# Recognition of a bacterial transposase domain by a minibinder

A histidine stands out on the helical surface of this target, with glutamates on one side and a patch of leucines on the other. The target is a bacterial protein containing a DDE domain of the IS204/IS1001/IS1096/IS1165 transposase family, and the binder is a 94-residue minibinder. All structures and binding outcomes here are predictions from a modeled interface, not measurements.

Target sequence: MDMFSPYYDIARKLFPNAKIVLDRFHIVQHLSRAMSRVRVQIMNQFDRKSHEYKALKRYWKLIQQESRKLSHKRFYRPTFRMHLTNREILKKLLSYSQELREHYELYQLLLFHFQEKQADHFLCKSYFSNCF

Starting binder: GPRYRKVQEQLGPDRYRVELIREDTGQRYIFLATRDQAQSPDLDGVSVAQTPDRVLLLIPYRDSRGRNMVLGFLARRRGDAFVAVAILSIPLPR

In silico complex, binder last:
Amino acid sequence: MDMFSPYYDIARKLFPNAKIVLDRFHIVQHLSRAMSRVRVQIMNQFDRKSHEYKALKRYWKLIQQESRKLSHKRFYRPTFRMHLTNREILKKLLSYSQELREHYELYQLLLFHFQEKQADHFLCKSYFSNCF
Amino acid sequence: GPRYRKVQEQLGPDRYRVELIREDTGQRYIFLATRDQAQSPDLDGVSVAQTPDRVLLLIPYRDSRGRNMVLGFLARRRGDAFVAVAILSIPLPR
């Protein structure tokens, strides 16, 4: 039993279709794991001492986070020796590999699709216009 | 929704080139697949979102253990076909 059991009990009372909610949560976890496997595969195409390898290893959470929730706060980042936001770091990571960028786009589209209950509506224009 | 037919070519032990063809338009969608993805796709359950130069497809299938899966791919137009540039596969709830 995880530390979020009280929230699960509340959600079951407020949302009688708690199975549907839990199924989306598990789908999102599976998506995150699938994206992580791709990141590692691409990361391993770089020398372990390279900047690209180190950056992809250090900042893996940025790739798996929902893109609209990436922070706009700027901090000094020793890995890059620059003041960058999380969004700017992500852009640098995606610049290392077109394969990574293409999979990131797919991952974010699927993540948005399953999180927003759009399964019966495959209209990606309004949600993904900046991704296509 | 539209009907699809499938053409496939084995490229290796667990690697297939799969072509889905939308029957009403002849539009071709090309991707690389594992054996499970090539042998057991639910062609009636295909979901498509498309712009002139990109497409997202969701293709249900069953893996060799009987799990419900979805194959998602993002494709770009290459000539007269859409060719996958990214593929992810995840299990679905029962």

At the start, binder strand 7 makes a backbone hydrogen bond to that histidine, target His103, and sets Leu88 among target Ala34, Leu106, Tyr107 and Leu110. Binder Arg54 and Arg76 form salt bridges with target Glu105 and Glu102, respectively. Every substitution is made in the best binder so far, called the working design.

## Step 1: Gly72→Glu

Gly72, on strand 6, grazes target Leu106. In simulations of the complex, the Glu72 variant is predicted to bind far less favorably than the starting design. No reliable pose emerges, plausibly because a charged side chain has neither room nor a partner among the target's leucines. Glycine stays.

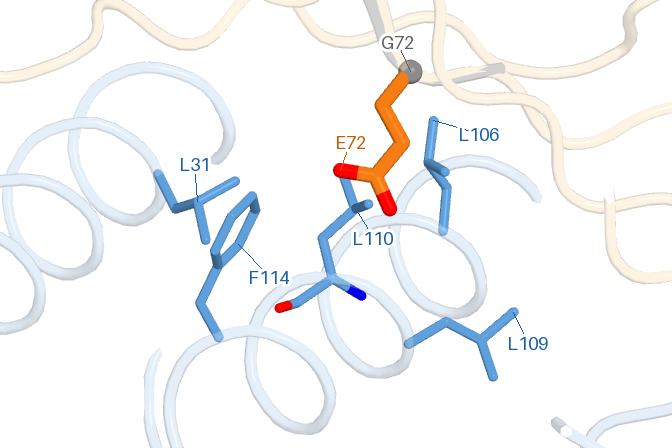
Gly72→Glu overlaid on the earlier pose, with the old residue gray, the new one orange and target Leu31, Leu106, Leu109, Leu110 and Phe114 blue. Here and below, any dashes link polar atoms that lie close in one sampled model; some don't hold up in repeat predictions, and the text doesn't count them.

## Step 2: Ser47→Gln

Ser47, on strand 4, rests against target Phe122. One would expect the Gln47 variant to bind more tightly than the working design. The pose shifts, and glutamine only brushes target His113, so the gain may owe more to the new placement than to that contact. Gln47 is carried forward.

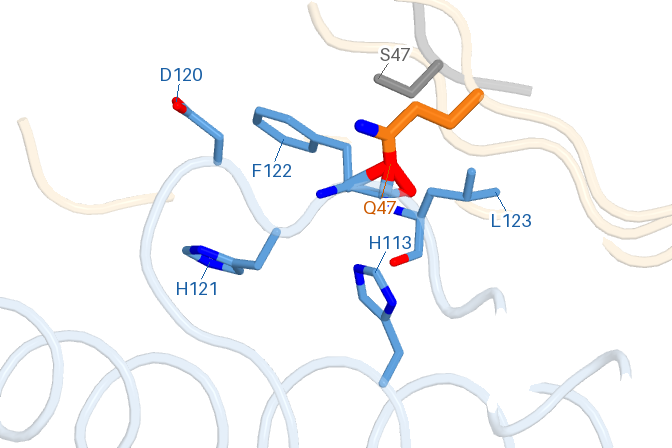
Ser47→Gln with target His113, Phe122 and Leu123.

## Step 3: Leu74→Ile and Ser89→Phe

Leu74, on strand 6, lies against target Glu105 and Leu106, while Ser89, on strand 7, just reaches target Ala34 and Arg37. Relative to the working design, this variant is predicted to bind far worse. It cannot be placed with confidence and is dropped. Either branching near the backbone or a bulky ring could disturb the fit.

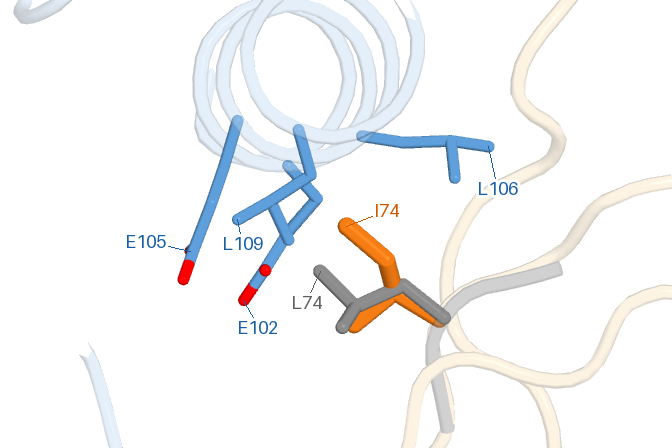
Leu74→Ile overlaid on the earlier pose, with target Glu105 and Leu106.

## Step 4: Gln47→Arg and Leu58→His

Gln47 brushes target His113, and Leu58, on strand 5, leans on the same ring. In simulations, the variant's computed binding is far less favorable than that of the working design. The binder shifts, and neither new residue holds a lasting contact. Losing leucine's nonpolar surface may matter, but the two effects cannot be separated. Neither substitution is kept.

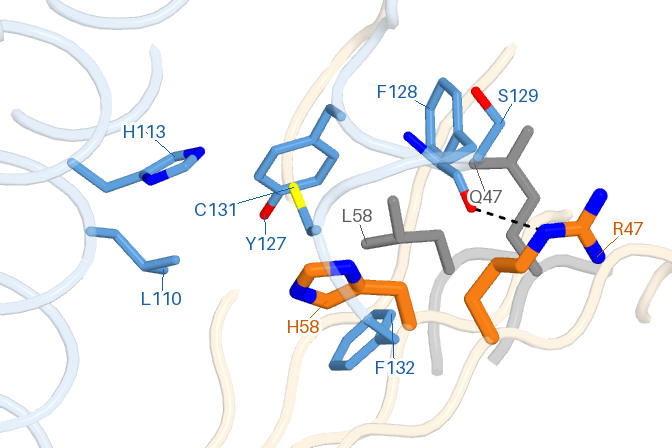
Gln47→Arg and Leu58→His with target Leu110, His113, Tyr127 and Phe128.

## Step 5: Arg94→Gln

Arg94 ends the binder's terminal loop and has no stable partner on the target. One would expect the Gln94 variant to bind about as tightly as the working design. Glutamine skims target Lys19, and the lost charge seems to matter little at this fringe. Arginine remains.

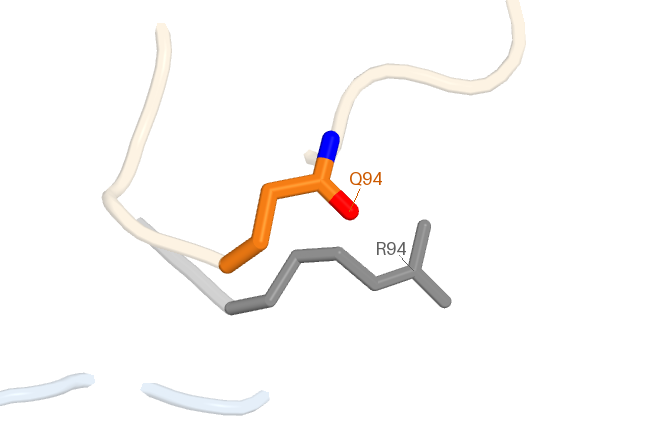
Arg94→Gln, with the old binder overlaid on the new pose and no target residue close enough to draw.

## Step 6: Ile87→Ala

Ile87, on strand 7, supplies the backbone hydrogen bond to target His103. Relative to the working design, Ile87→Ala is predicted to bind better. The bond, which requires no particular side chain, survives a shift in pose. A smaller residue may let the strand settle more comfortably, although the contacts do not establish this. Ala87 joins the working design.

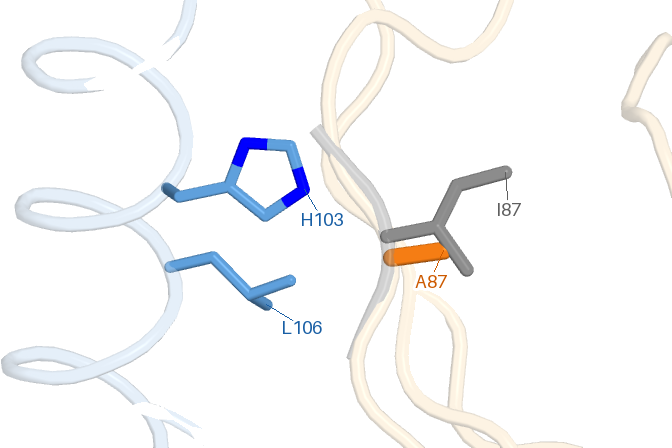
Ile87→Ala with target His103 and Leu106.

## Step 7: Leu88→Met

Leu88 nestles among target Ala34, Leu106, Tyr107 and Leu110. In simulations, the Met88 variant is predicted to bind about as favorably as the working design. Methionine keeps these neighbors and adds target Met35. The pocket apparently accepts either nonpolar chain without rewarding extra reach, and leucine stays.

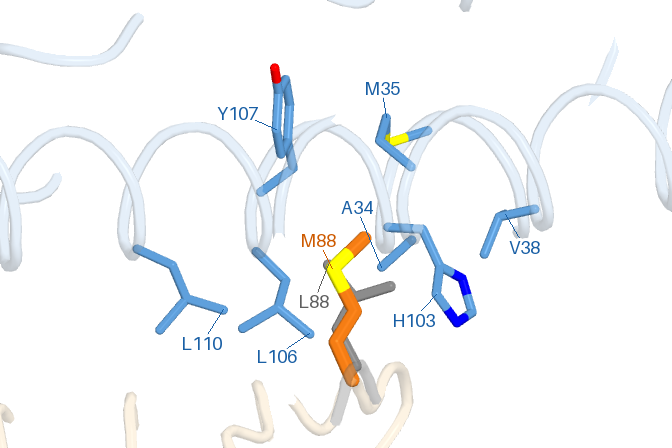
Leu88→Met with target Ala34, Met35, Leu106, Tyr107 and Leu110.

## Step 8: Arg94→Gln

In the design carrying Ala87, Arg94 lightly touches target Lys19. One would expect glutamine here to leave binding about as tight. It makes the same glancing contact, again suggesting that this side chain contributes little. The working design is unchanged.

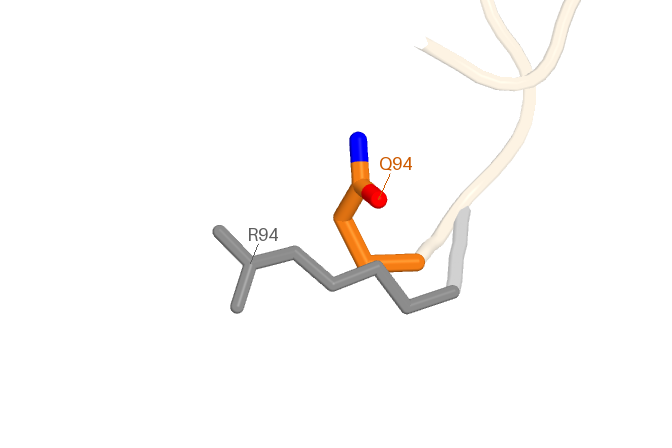
Arg94→Gln, with no target residue near enough to appear.

## Step 9: Leu74→Phe

Leu74 spans target Glu105 and Leu106. Relative to the working design, Leu74→Phe is predicted to bind far worse. The ring retains target Leu106 but loses Glu105. Both side chains are hydrophobic, so shape is the likely difficulty: a rigid, flat ring may fit the helix poorly. Leucine is retained.

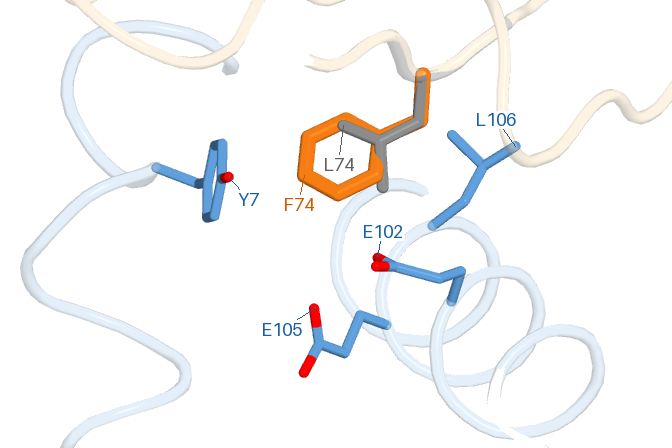
Leu74→Phe with target Glu102, Glu105 and Leu106, the old binder overlaid on the new pose.

## Step 10: Leu56→Tyr and Ala87→Asn

Leu56, on strand 5, loosely meets target Leu106, Leu109, Leu110 and Phe128, while the backbone of Ala87 bonds to target His103. In simulations of the complex, the variant is predicted to bind less favorably than the working design.

Tyr56 hydrogen-bonds to target Glu105 and rests on Leu109, and Asn87 preserves the backbone bond. Binder Leu58 and Leu74 also gain contacts with target Leu110 and Glu102, respectively. These additions do not explain the loss, though stripping water from polar groups can cost more than a new bond repays. Both substitutions are set aside.

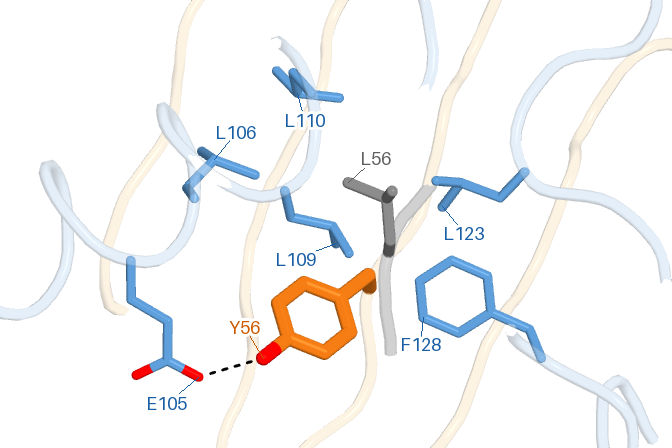
Leu56→Tyr with target Glu105, Leu106, Leu109, Leu110 and Phe128.

## Step 11: Arg54→Tyr and Ala86→Thr

Arg54, on strand 5, now forms salt bridges with target Glu102 and Glu105 and lies against Phe128. Ala86, on strand 7, tucks against target Glu102, His103 and Leu106. One would expect the variant to bind far more weakly than the working design. It finds no dependable pose and is discarded. Tyrosine removes a complementary charge and threonine may crowd a close fit, so either could be responsible.

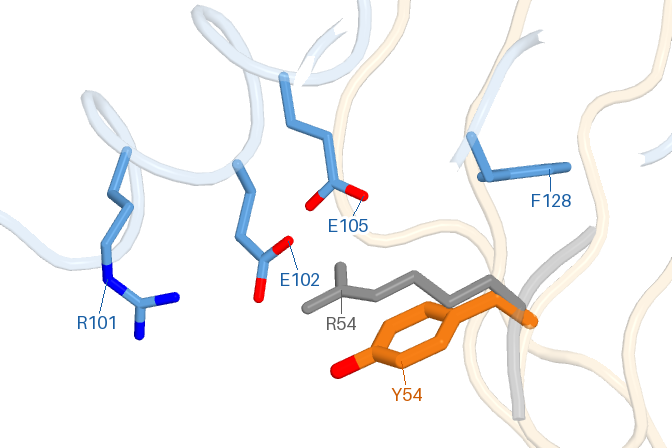
Arg54→Tyr overlaid on the earlier pose, with target Glu102, Glu105 and Phe128.

## Step 12: Val70→Leu

Val70, on strand 6, makes no persistent contact with the target. Relative to the working design, Val70→Leu is expected to bind about the same. The longer chain reaches target Phe114, but the contact may be too peripheral to help. Valine stays.

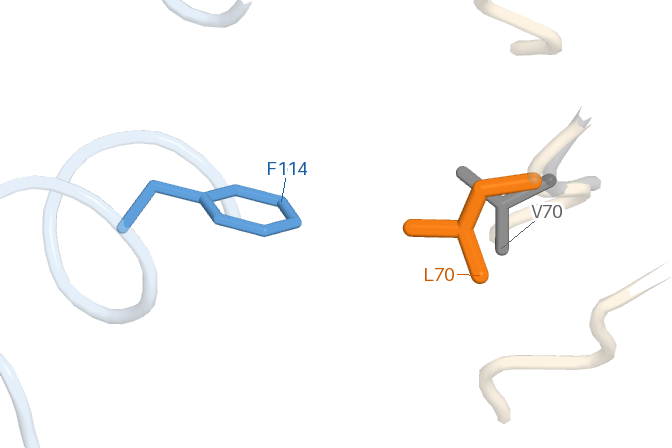
Val70→Leu with target Phe114.

## Step 13: Ala49→Gly

Ala49, on strand 4, sets its methyl group against target Cys124. In simulations, the Gly49 variant is predicted to bind about as favorably as the working design. The contact disappears and the pose moves, which suggests that the methyl group is dispensable. Glycine is not adopted.

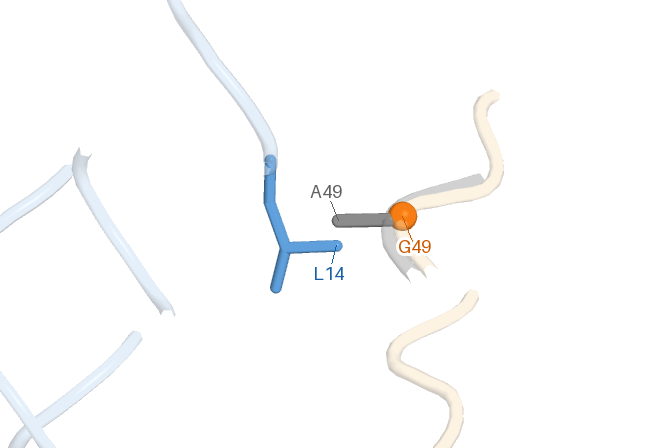
Ala49→Gly with target Leu14, the old binder overlaid on the new pose.

## Step 14: Ala49→Val

The same alanine beside target Cys124 now becomes valine. One would expect this variant to bind about as tightly as the working design. Valine touches target Cys124 and Tyr127. The position seems tolerant of small size changes in either direction, and alanine remains.

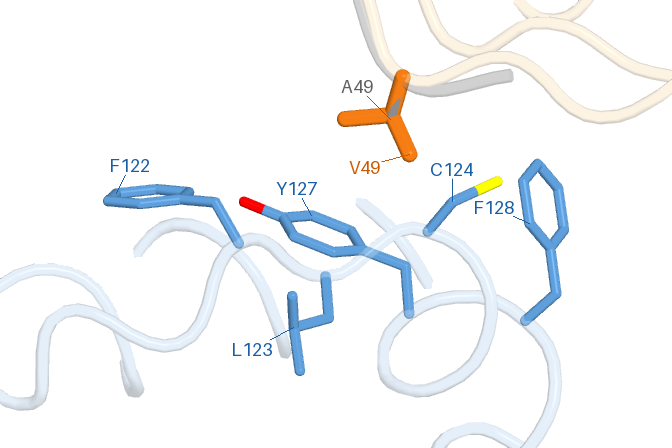
Ala49→Val with target Cys124, Tyr127 and Phe128.

## Step 15: Arg54→Lys

Arg54 pairs with target Glu102 and Glu105 while resting on Phe128. Relative to the working design, Arg54→Lys is predicted to bind much the same. Lysine keeps the salt bridge to target Glu105 and meets Phe132. A positive charge near that glutamate may therefore suffice. Arginine is kept.

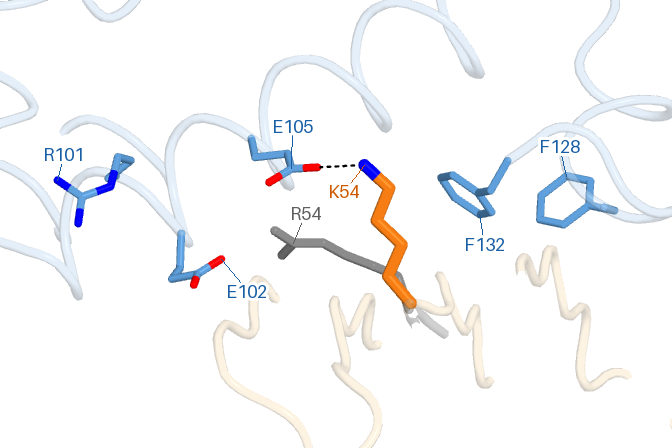
Arg54→Lys with target Glu102, Glu105, Phe128 and Phe132.

## Step 16: Gln47→Tyr

In the current pose, Gln47 lies against target Leu123. In simulations, the Tyr47 variant's computed binding is less favorable than that of the working design. Tyrosine finds no lasting partner, perhaps because its ring cannot fit where the slimmer, flexible glutamine does. Gln47 stays.

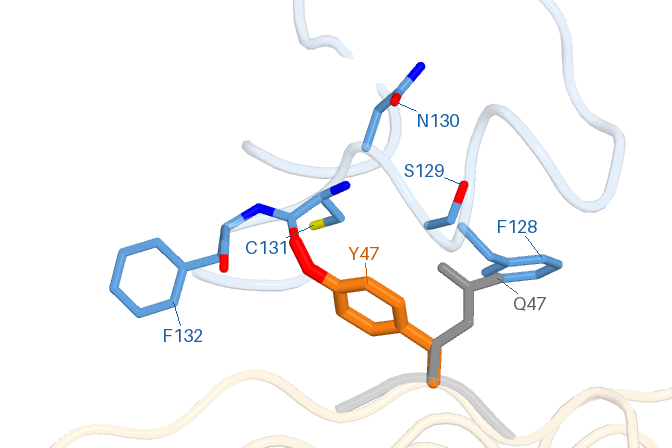
Gln47→Tyr with target Phe128, Cys131 and Phe132, the old binder overlaid on the new pose.

## Step 17: Phe73→Leu and Arg94→Gln

Phe73, on strand 6, has only a marginal contact with target Leu106, as Arg94 does with target Lys19. One would expect the variant to bind more tightly than the working design. Leu73 still just grazes target Leu106, and Gln94 has no consistent partner.

Because Arg94→Gln alone makes little difference to this same design, Phe73→Leu is the likelier source of the gain. The contacts do not show why, though the sheet itself may pack differently. Both substitutions are carried forward.

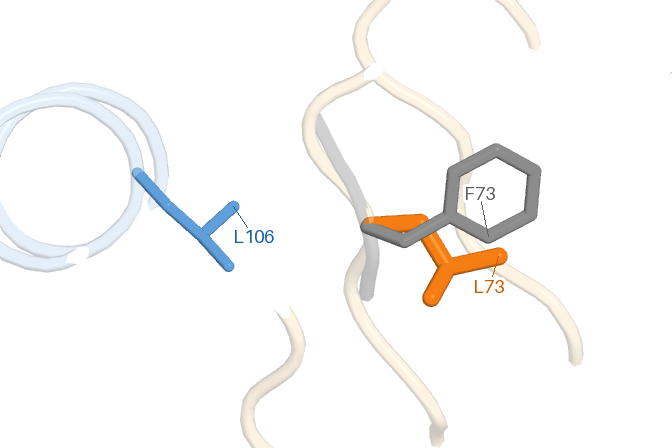
Phe73→Leu with target Leu106.

## Step 18: Leu74→Ile

Leu74, still against target Glu105 and Leu106, this time changes to isoleucine alone. Relative to the working design, the variant is predicted to bind worse. Isoleucine keeps both neighbors, but binder Ala49, Arg54 and Leu56 lose their packing against target Cys124, Phe128 and Tyr127, respectively. Branching nearer the backbone may nudge the sheet away from those residues. As with phenylalanine, shape appears decisive, and leucine stays.

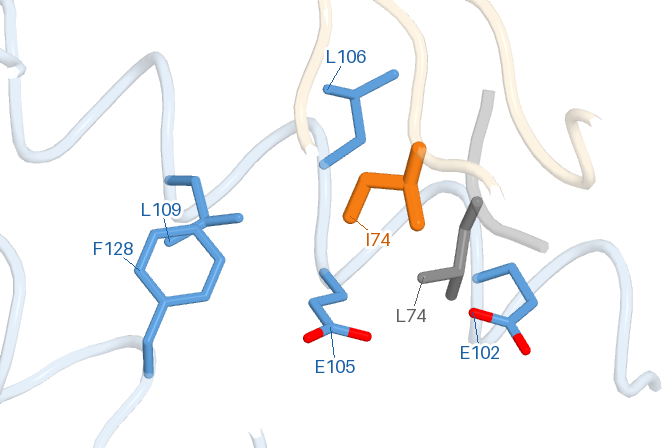
Leu74→Ile with target Glu105, Leu106, Leu109 and Phe128.

## The resulting design

The best design comes from step 17 and carries Ser47→Gln, Phe73→Leu, Ile87→Ala and Arg94→Gln. It is predicted to bind far better than the start, with a confidently modeled interface.

Final binder: GPRYRKVQEQLGPDRYRVELIREDTGQRYIFLATRDQAQSPDLDGVQVAQTPDRVLLLIPYRDSRGRNMVLGLLARRRGDAFVAVAALSIPLPQ

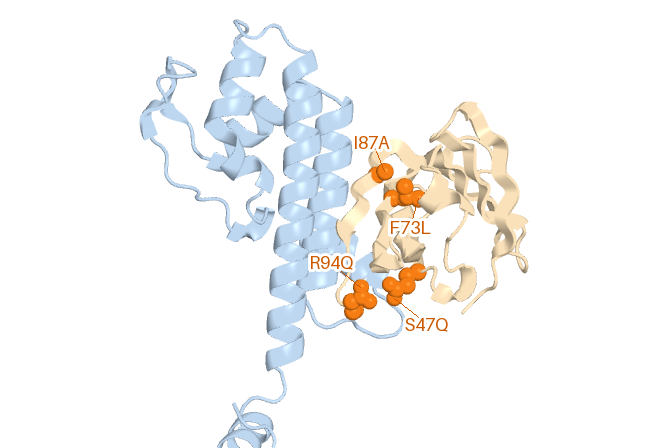
The final complex, with the target pale blue, the binder pale orange and the side chains that differ from the start as orange spheres.

## What the target asks of a binder

The predictions favor a sheet laid against the target's helices, with the backbone of binder position 87 bonded to target His103. Beside that bond, a small Ala86 fits close to the helix, and leucine or methionine at 88 fills the pocket around target Leu106, Tyr107 and Leu110. Binder Leu56, Leu58 and Ile90 through Pro93 extend the nonpolar surface. At its edge, Arg76 and either arginine or lysine at 54 complement the target's glutamates.

The models also prefer glutamine at binder position 47, alanine at 87 and probably leucine at 73, although direct contacts explain little of those gains. Positions 49, 70 and 94 tolerate the substitutions tried.

The predictions argue against tyrosine at 47 and, less certainly because they occur only in pairs, against histidine at 58, tyrosine at 54 or 56, threonine at 86, asparagine at 87 and phenylalanine at 89. They are clearest opposite target Leu106, where they favor glycine over a charged glutamate at binder position 72, and leucine over both isoleucine and phenylalanine at 74.